# Mutating an antibody Fv against a bacterial general stress protein

The target was a bacterial general stress protein FMN-binding split barrel domain-containing protein.

Target sequence: MRDAEKTVGNMIDKLKTAFIGSIDSEGFPNMKAMLQPRKREGIKTIYLTTNTSSMRVAQYRENNHACIYFCDTRFFRGVMLRGTMEVLTDPASKEMIWQEGDTMYYPEGVTDPDYCVLKFTAISGRFYSNFKSESFAVE

Starting Fv, numbered sequentially along its heavy (H:) and light (L:) chains: VH: QVQLQQSGPGLVKPSGTLSLTCAVSGASISKDDILSWVRQSPGRGLEWIGGILRSGLTNYSPSLKSRVTMSVDQPKNQFSLHLTSVTAADTAVYYCARRGGRGDYWGQGTLVTVSS VL: DIQLTQSPSSLSVSVGDRVTITCRASQAVGYRGAWYQQKPGKAPKLLLYALSRRQSGVPSRFSGSGSGTDFTLTISSLQPEDFATYYCQHAYGLVFFGGGTKVEIK

All structures and binding effects below were computed, and none was measured.

## 1. L:R53S

Seemingly, the L:R53S variant's predicted affinity was about the same as the parent's. The CDR-L2 arginine had rested against target P113, whereas serine made no lasting contact. Elsewhere, H:D32 gained a hydrogen bond to target W98. Either the lost packing mattered little or the new bond offset it. The starting design remained the parent.

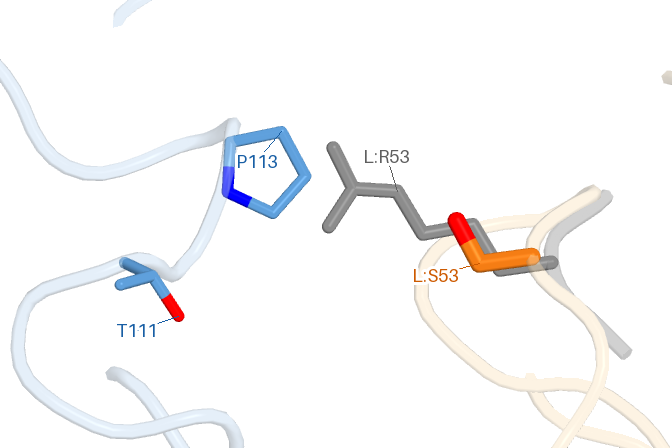
L:R53S beside target T111 and P113, with the old side chain in gray, the new one in orange and target residues in blue. Each close-up shows one of several predicted models, with close polar atoms joined by dashes; the text follows the consensus of the predictions, so the two can differ.

## 2. L:G93P

In a word, the prediction for L:G93P was worse. This CDR-L3 glycine had formed a backbone-to-backbone hydrogen bond with M104, in a helix of the target. The variant could not be placed reliably, so its contacts were unknown. Proline lacks an amide hydrogen and restricts the backbone, either of which could have disrupted that bond. The mutation was dropped.

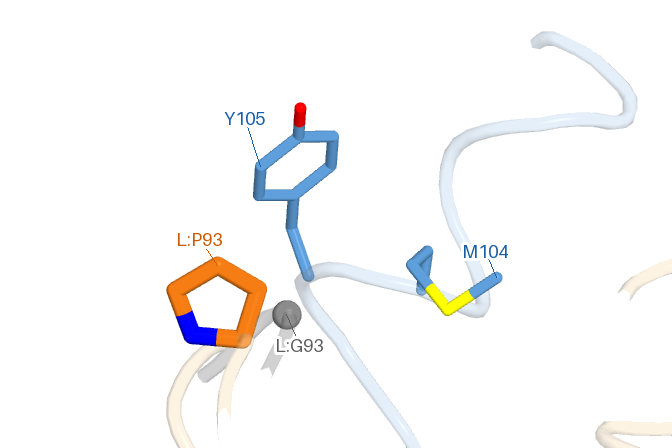
L:G93P with target M104 and Y105.

## 3. L:G30L

In terms of modelled binding, L:G30L made the Fv far inferior to the parent, and it was discarded. The CDR-L1 glycine had only grazed target S53 and D114, and the variant had no dependable pose. Such faint contacts did not explain so large a loss. Leucine may have crowded the site or altered a loop shape that relied on glycine.

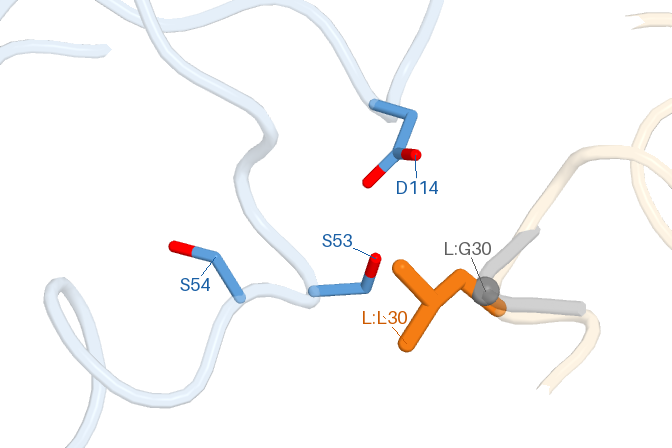
L:G30L laid onto the parent's pose, with target S53, S54 and D114.

## 4. L:G93V

All told, the L:G93V variant was predicted to bind much more weakly. The parent's backbone bond to target M104 gave way to an uncertain binding arrangement. Valine retains an amide hydrogen, so the trouble more likely came from its branched bulk or its narrower range of backbone angles. Glycine stayed.

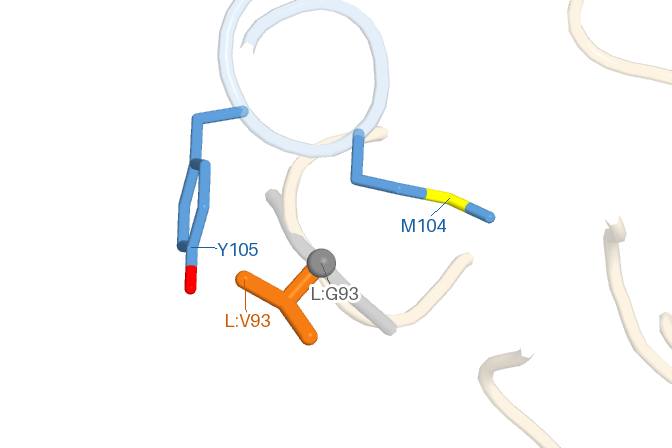
L:G93V next to target M104 and Y105.

## 5. H:D32N+L:G93R

The computed affinity of H:D32N+L:G93R appeared lower than the parent's. H:D32, in CDR-H1, had brushed target W98 and T103, while L:G93 had bonded to the backbone of target M104. No trustworthy pose emerged. Another side chain in place of the glycine was a plausible cause, but its effect could not be separated from removing the aspartate's charge. Neither mutation was kept.

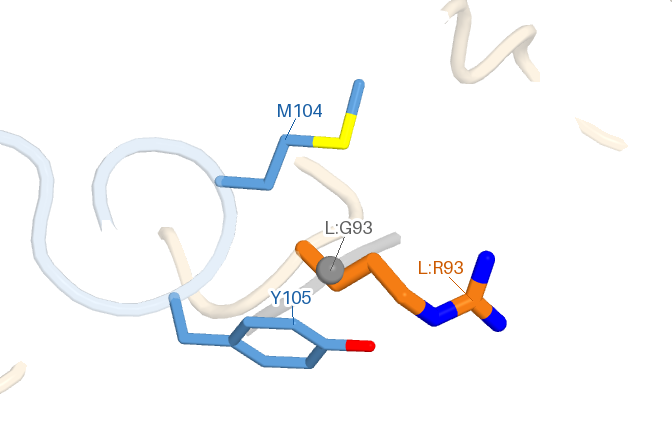
L:G93R with target M104 and Y105.

## 6. L:G30R+L:Y92F

Summed up briefly, L:G30R+L:Y92F was predicted to be far worse. L:G30 had skimmed target S53 and D114, and L:Y92, in CDR-L3, had lain against target Y105. The variant's placement was unresolved. Phenylalanine preserves the aromatic ring, so suspicion fell on replacing the glycine again, although the missing tyrosine hydroxyl could also have mattered. The parent was unchanged.

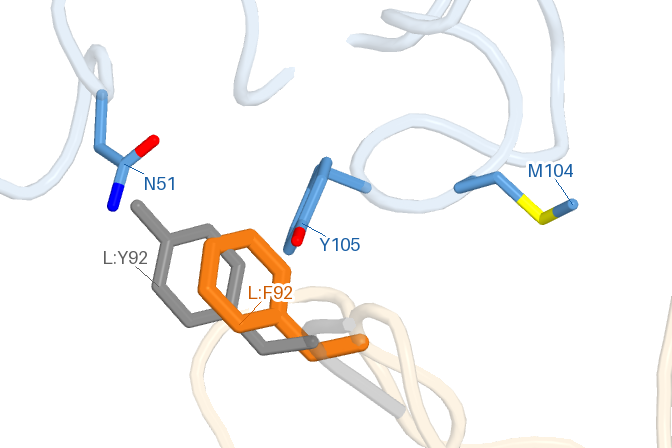
L:Y92F among target N51, M104 and Y105.

## 7. H:N59L

For predicted binding, H:N59L left the Fv greatly inferior to the parent and was not kept. The CDR-H2 asparagine had made only marginal contact with target M104 and Y105, and leucine yielded no convincing complex. The contacts did not account for this. Since the two residues are similar in size, the polar amide may have been important.

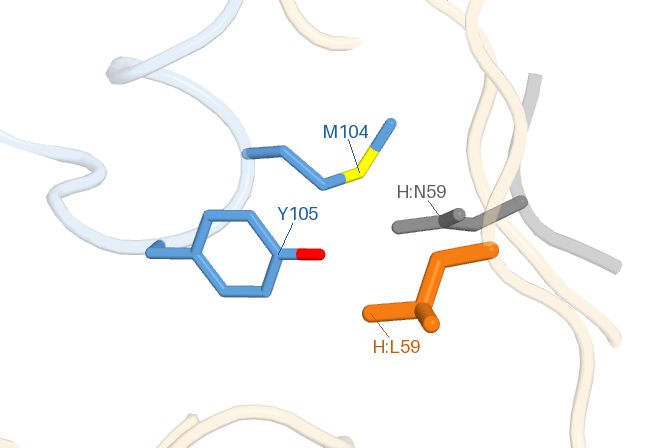
H:N59L near target M104 and Y105.

## 8. H:N59A

Overall, the H:N59A variant was expected to bind far more weakly. It too lacked a reliable pose to compare with asparagine's light touch on target M104 and Y105. Alanine is small, so crowding could hardly explain both losses at this position. The amide perhaps supported the local structure of the binder, and asparagine was retained.

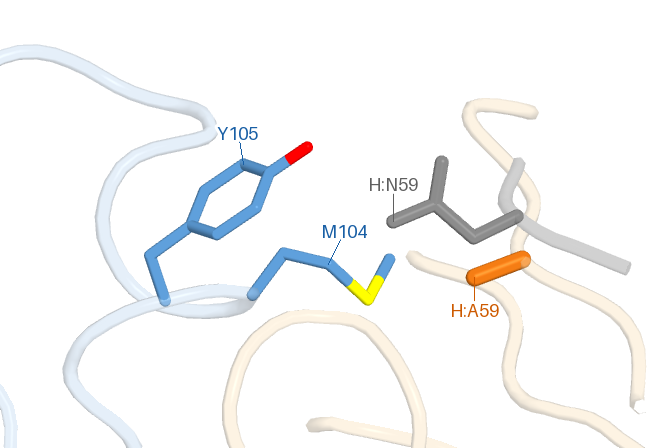
H:N59A near target M104 and Y105.

## 9. H:S55N+L:Y31L

Seemingly, the H:S55N+L:Y31L variant had a higher predicted affinity than the parent. In CDR-H2, serine's hydrogen bond to target E100 was replaced by asparagine packing against the same residue. In CDR-L1, tyrosine had contacted target T52, P113 and D114, and leucine kept P113 and D114. H:N59 also settled against target M104.

The smaller leucine may have fitted the target loop more easily, or the longer asparagine may have reached the helix better. Neither was tested alone, and both were carried into the new parent.

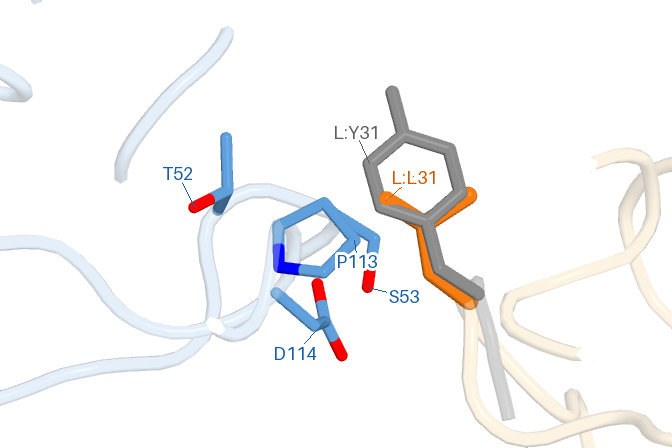
L:Y31L with target T52, S53, P113 and D114.

## 10. H:D32H+L:R32Y

In short, the computed verdict on H:D32H+L:R32Y was much worse. The backbone of H:D32 had hydrogen-bonded to target T103. L:R32, in CDR-L1, had formed a salt bridge with target D114, packed against it and target Y106, and bonded to the backbone of target Y105.

The variant could not be positioned with confidence. Tyrosine has no positive charge to pair with aspartate, which was a likely cost, though the histidine may have contributed. Both mutations were dropped.

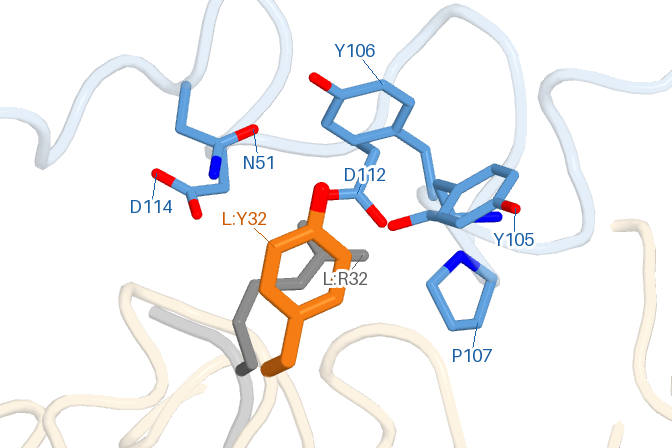
L:R32Y laid onto the parent's pose, with target N51, Y105, Y106, P107, D112 and D114.

## 11. L:Y49K+L:A50R

In terms of modelled binding, L:Y49K+L:A50R made the Fv inferior to the parent. The framework tyrosine had leaned on target E108, which lysine scarcely reached. In CDR-L2, arginine preserved alanine's contact with target P113 and added a salt bridge to target D112.

Elsewhere, target E108 switched its salt bridge from H:R99, in CDR-H3, to L:R53, and L:L31 lost its packing against target P113 and D114. H:L53 gained contact with target T103, and H:N55 a hydrogen bond to target E100. The new interactions apparently did not repay those displaced, and the pair was set aside.

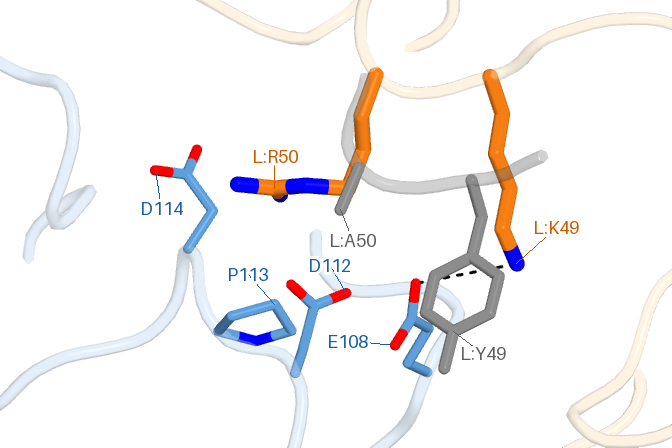
L:Y49K+L:A50R with target E108, D112, P113 and D114.

## 12. L:G93E

All told, the L:G93E variant bound far more weakly in the prediction. Glycine had supplied the backbone bond to target M104, and glutamate gave no credible pose. Rigid, branched, positive and negative replacements had now all fared poorly, arginine as part of a pair. This suggested a need for glycine's small size or flexibility, and it stayed in place.

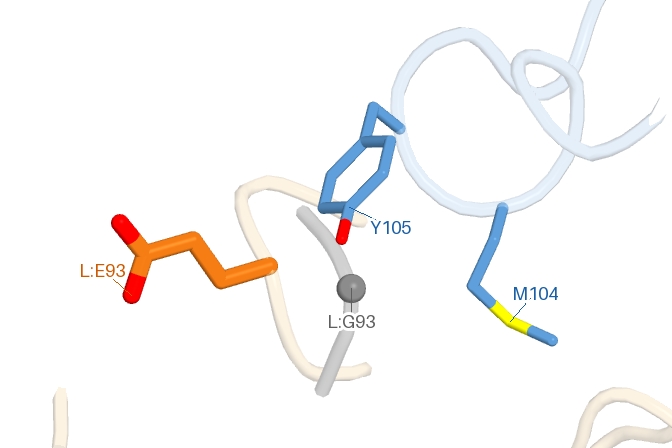
L:G93E beside target M104 and Y105.

## 13. L:A91V

The L:A91V variant's computed affinity appeared higher than the parent's. The CDR-L3 alanine had hardly reached target P107, whereas valine packed against it. H:N55 gained a hydrogen bond to target E100, while H:N59 lost its packing against target M104. Valine's extra methyl groups suit the nonpolar proline ring and plausibly improved the fit in this background. The variant became the parent.

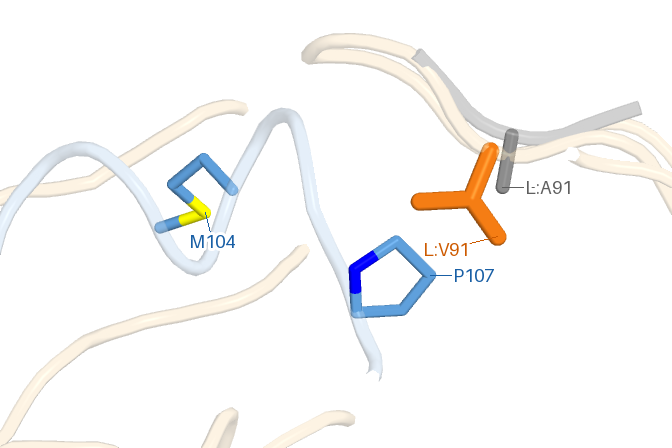
L:A91V with target M104 and P107.

## 14. H:L57I

In a word, the predicted effect of H:L57I was neutral. Leucine and isoleucine at this CDR-H2 position both made only glancing contact with target G101 and M104. Moving a branch within a hydrophobic side chain probably changed little at the edge of the interface. The parent kept leucine.

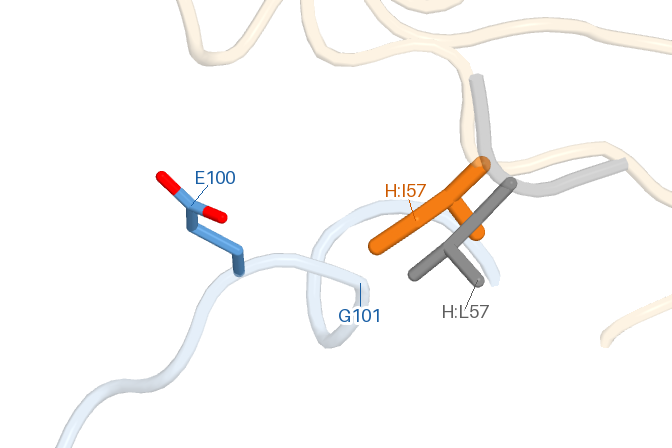
H:L57I near target E100 and G101.

## 15. H:T58Y

For expected binding, H:T58Y left the Fv roughly on par with the parent and was not adopted. The CDR-H2 threonine had just brushed target M104, and the much larger tyrosine did no more. The side chain presumably pointed where extra bulk neither met nor obstructed the target.

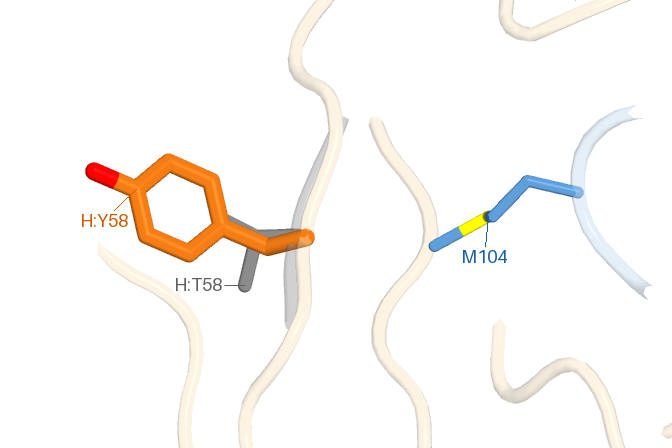
H:T58Y with target M104.

## 16. L:R32K

Overall, the L:R32K variant was predicted to bind more strongly. In this parent, arginine had packed against target D114 and formed a salt bridge with it, but no longer bonded to the backbone of target Y105. Lysine kept the aspartate interactions and restored that hydrogen bond. H:R99 gained packing against target P107, while L:L31 lost it against target P113.

Lysine's compact charged tip may have served the carboxylate and the backbone together more easily than arginine's broad one. The mutation was carried forward.

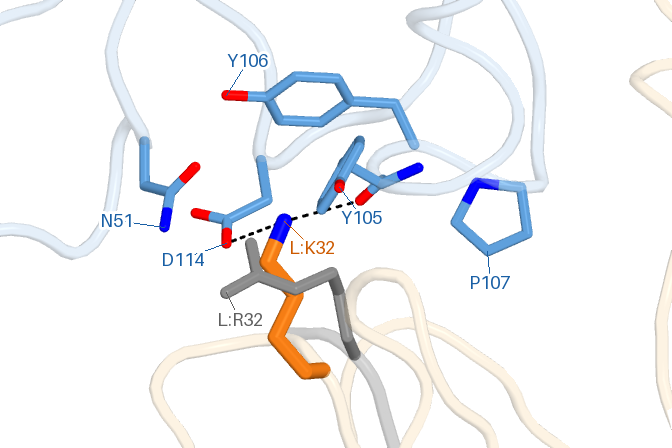
L:R32K among target N51, Y105, Y106, P107 and D114.

## 17. H:L57I+L:V91A

Seemingly, H:L57I+L:V91A had about the same predicted affinity as the parent. Isoleucine again only grazed target G101 and M104, as leucine had. Returning to alanine removed valine's packing against target P107, while H:N59 regained its packing against target M104. That gain, or H:R99 now covering the proline, may have made valine dispensable. The parent was retained.

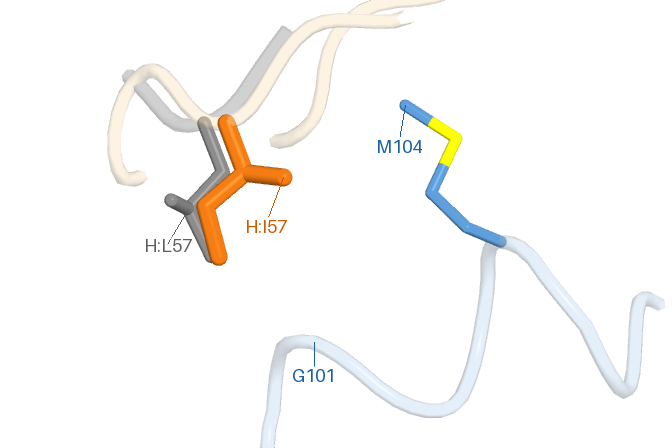
H:L57I with target G101 and M104.

## The final design

The best design carried H:S55N+L:Y31L+L:R32K+L:A91V. It was predicted to bind far better than the starting Fv, with moderate confidence in its modelled interface.

Final sequence: VH: QVQLQQSGPGLVKPSGTLSLTCAVSGASISKDDILSWVRQSPGRGLEWIGGILRNGLTNYSPSLKSRVTMSVDQPKNQFSLHLTSVTAADTAVYYCARRGGRGDYWGQGTLVTVSS VL: DIQLTQSPSSLSVSVGDRVTITCRASQAVGLKGAWYQQKPGKAPKLLLYALSRRQSGVPSRFSGSGSGTDFTLTISSLQPEDFATYYCQHVYGLVFFGGGTKVEIK

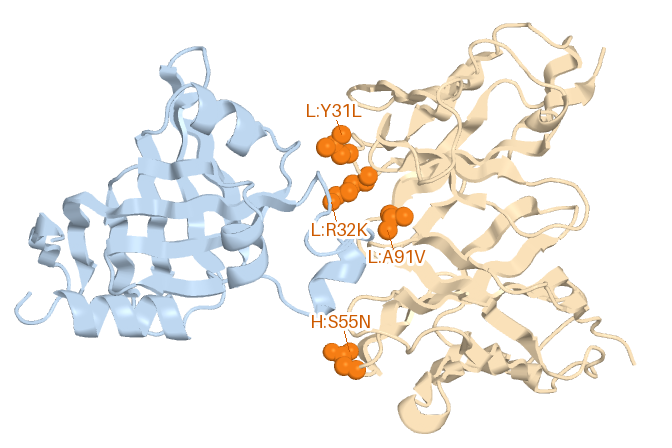
The final complex, with the target in pale blue, the binder in pale orange and the side chains that differ from the start as orange spheres.

## What the predictions favored

The predictions favored nonpolar packing along the target's helix and following loop: H:I34 and H:L53 around target M104, the ring of L:Y92 against target Y105, and L:A50 against target P113. L:V91 helped at target P107 when introduced, though it later seemed dispensable. They also favored positive partners for two acidic residues, H:R99 for target E108 and L:K32 for target D114, with lysine preferred to arginine at the latter site.

Hydrogen bonds completed the interface, from H:D32 to target W98 and T103, H:N55 to target E100, and the L:G93 backbone to target M104. H:N55 and L:L31 were favored as a pair, while L:R53, H:L57 and H:T58 tolerated the substitutions tried without benefit.

The predictions argued against replacing L:G30 or L:G93 and against making H:N59 nonpolar, so even lightly contacting residues could matter greatly. On the weaker evidence of paired mutations, they also discouraged removing the positive charge facing target D114 or adding positive charges at L:Y49 and L:A50.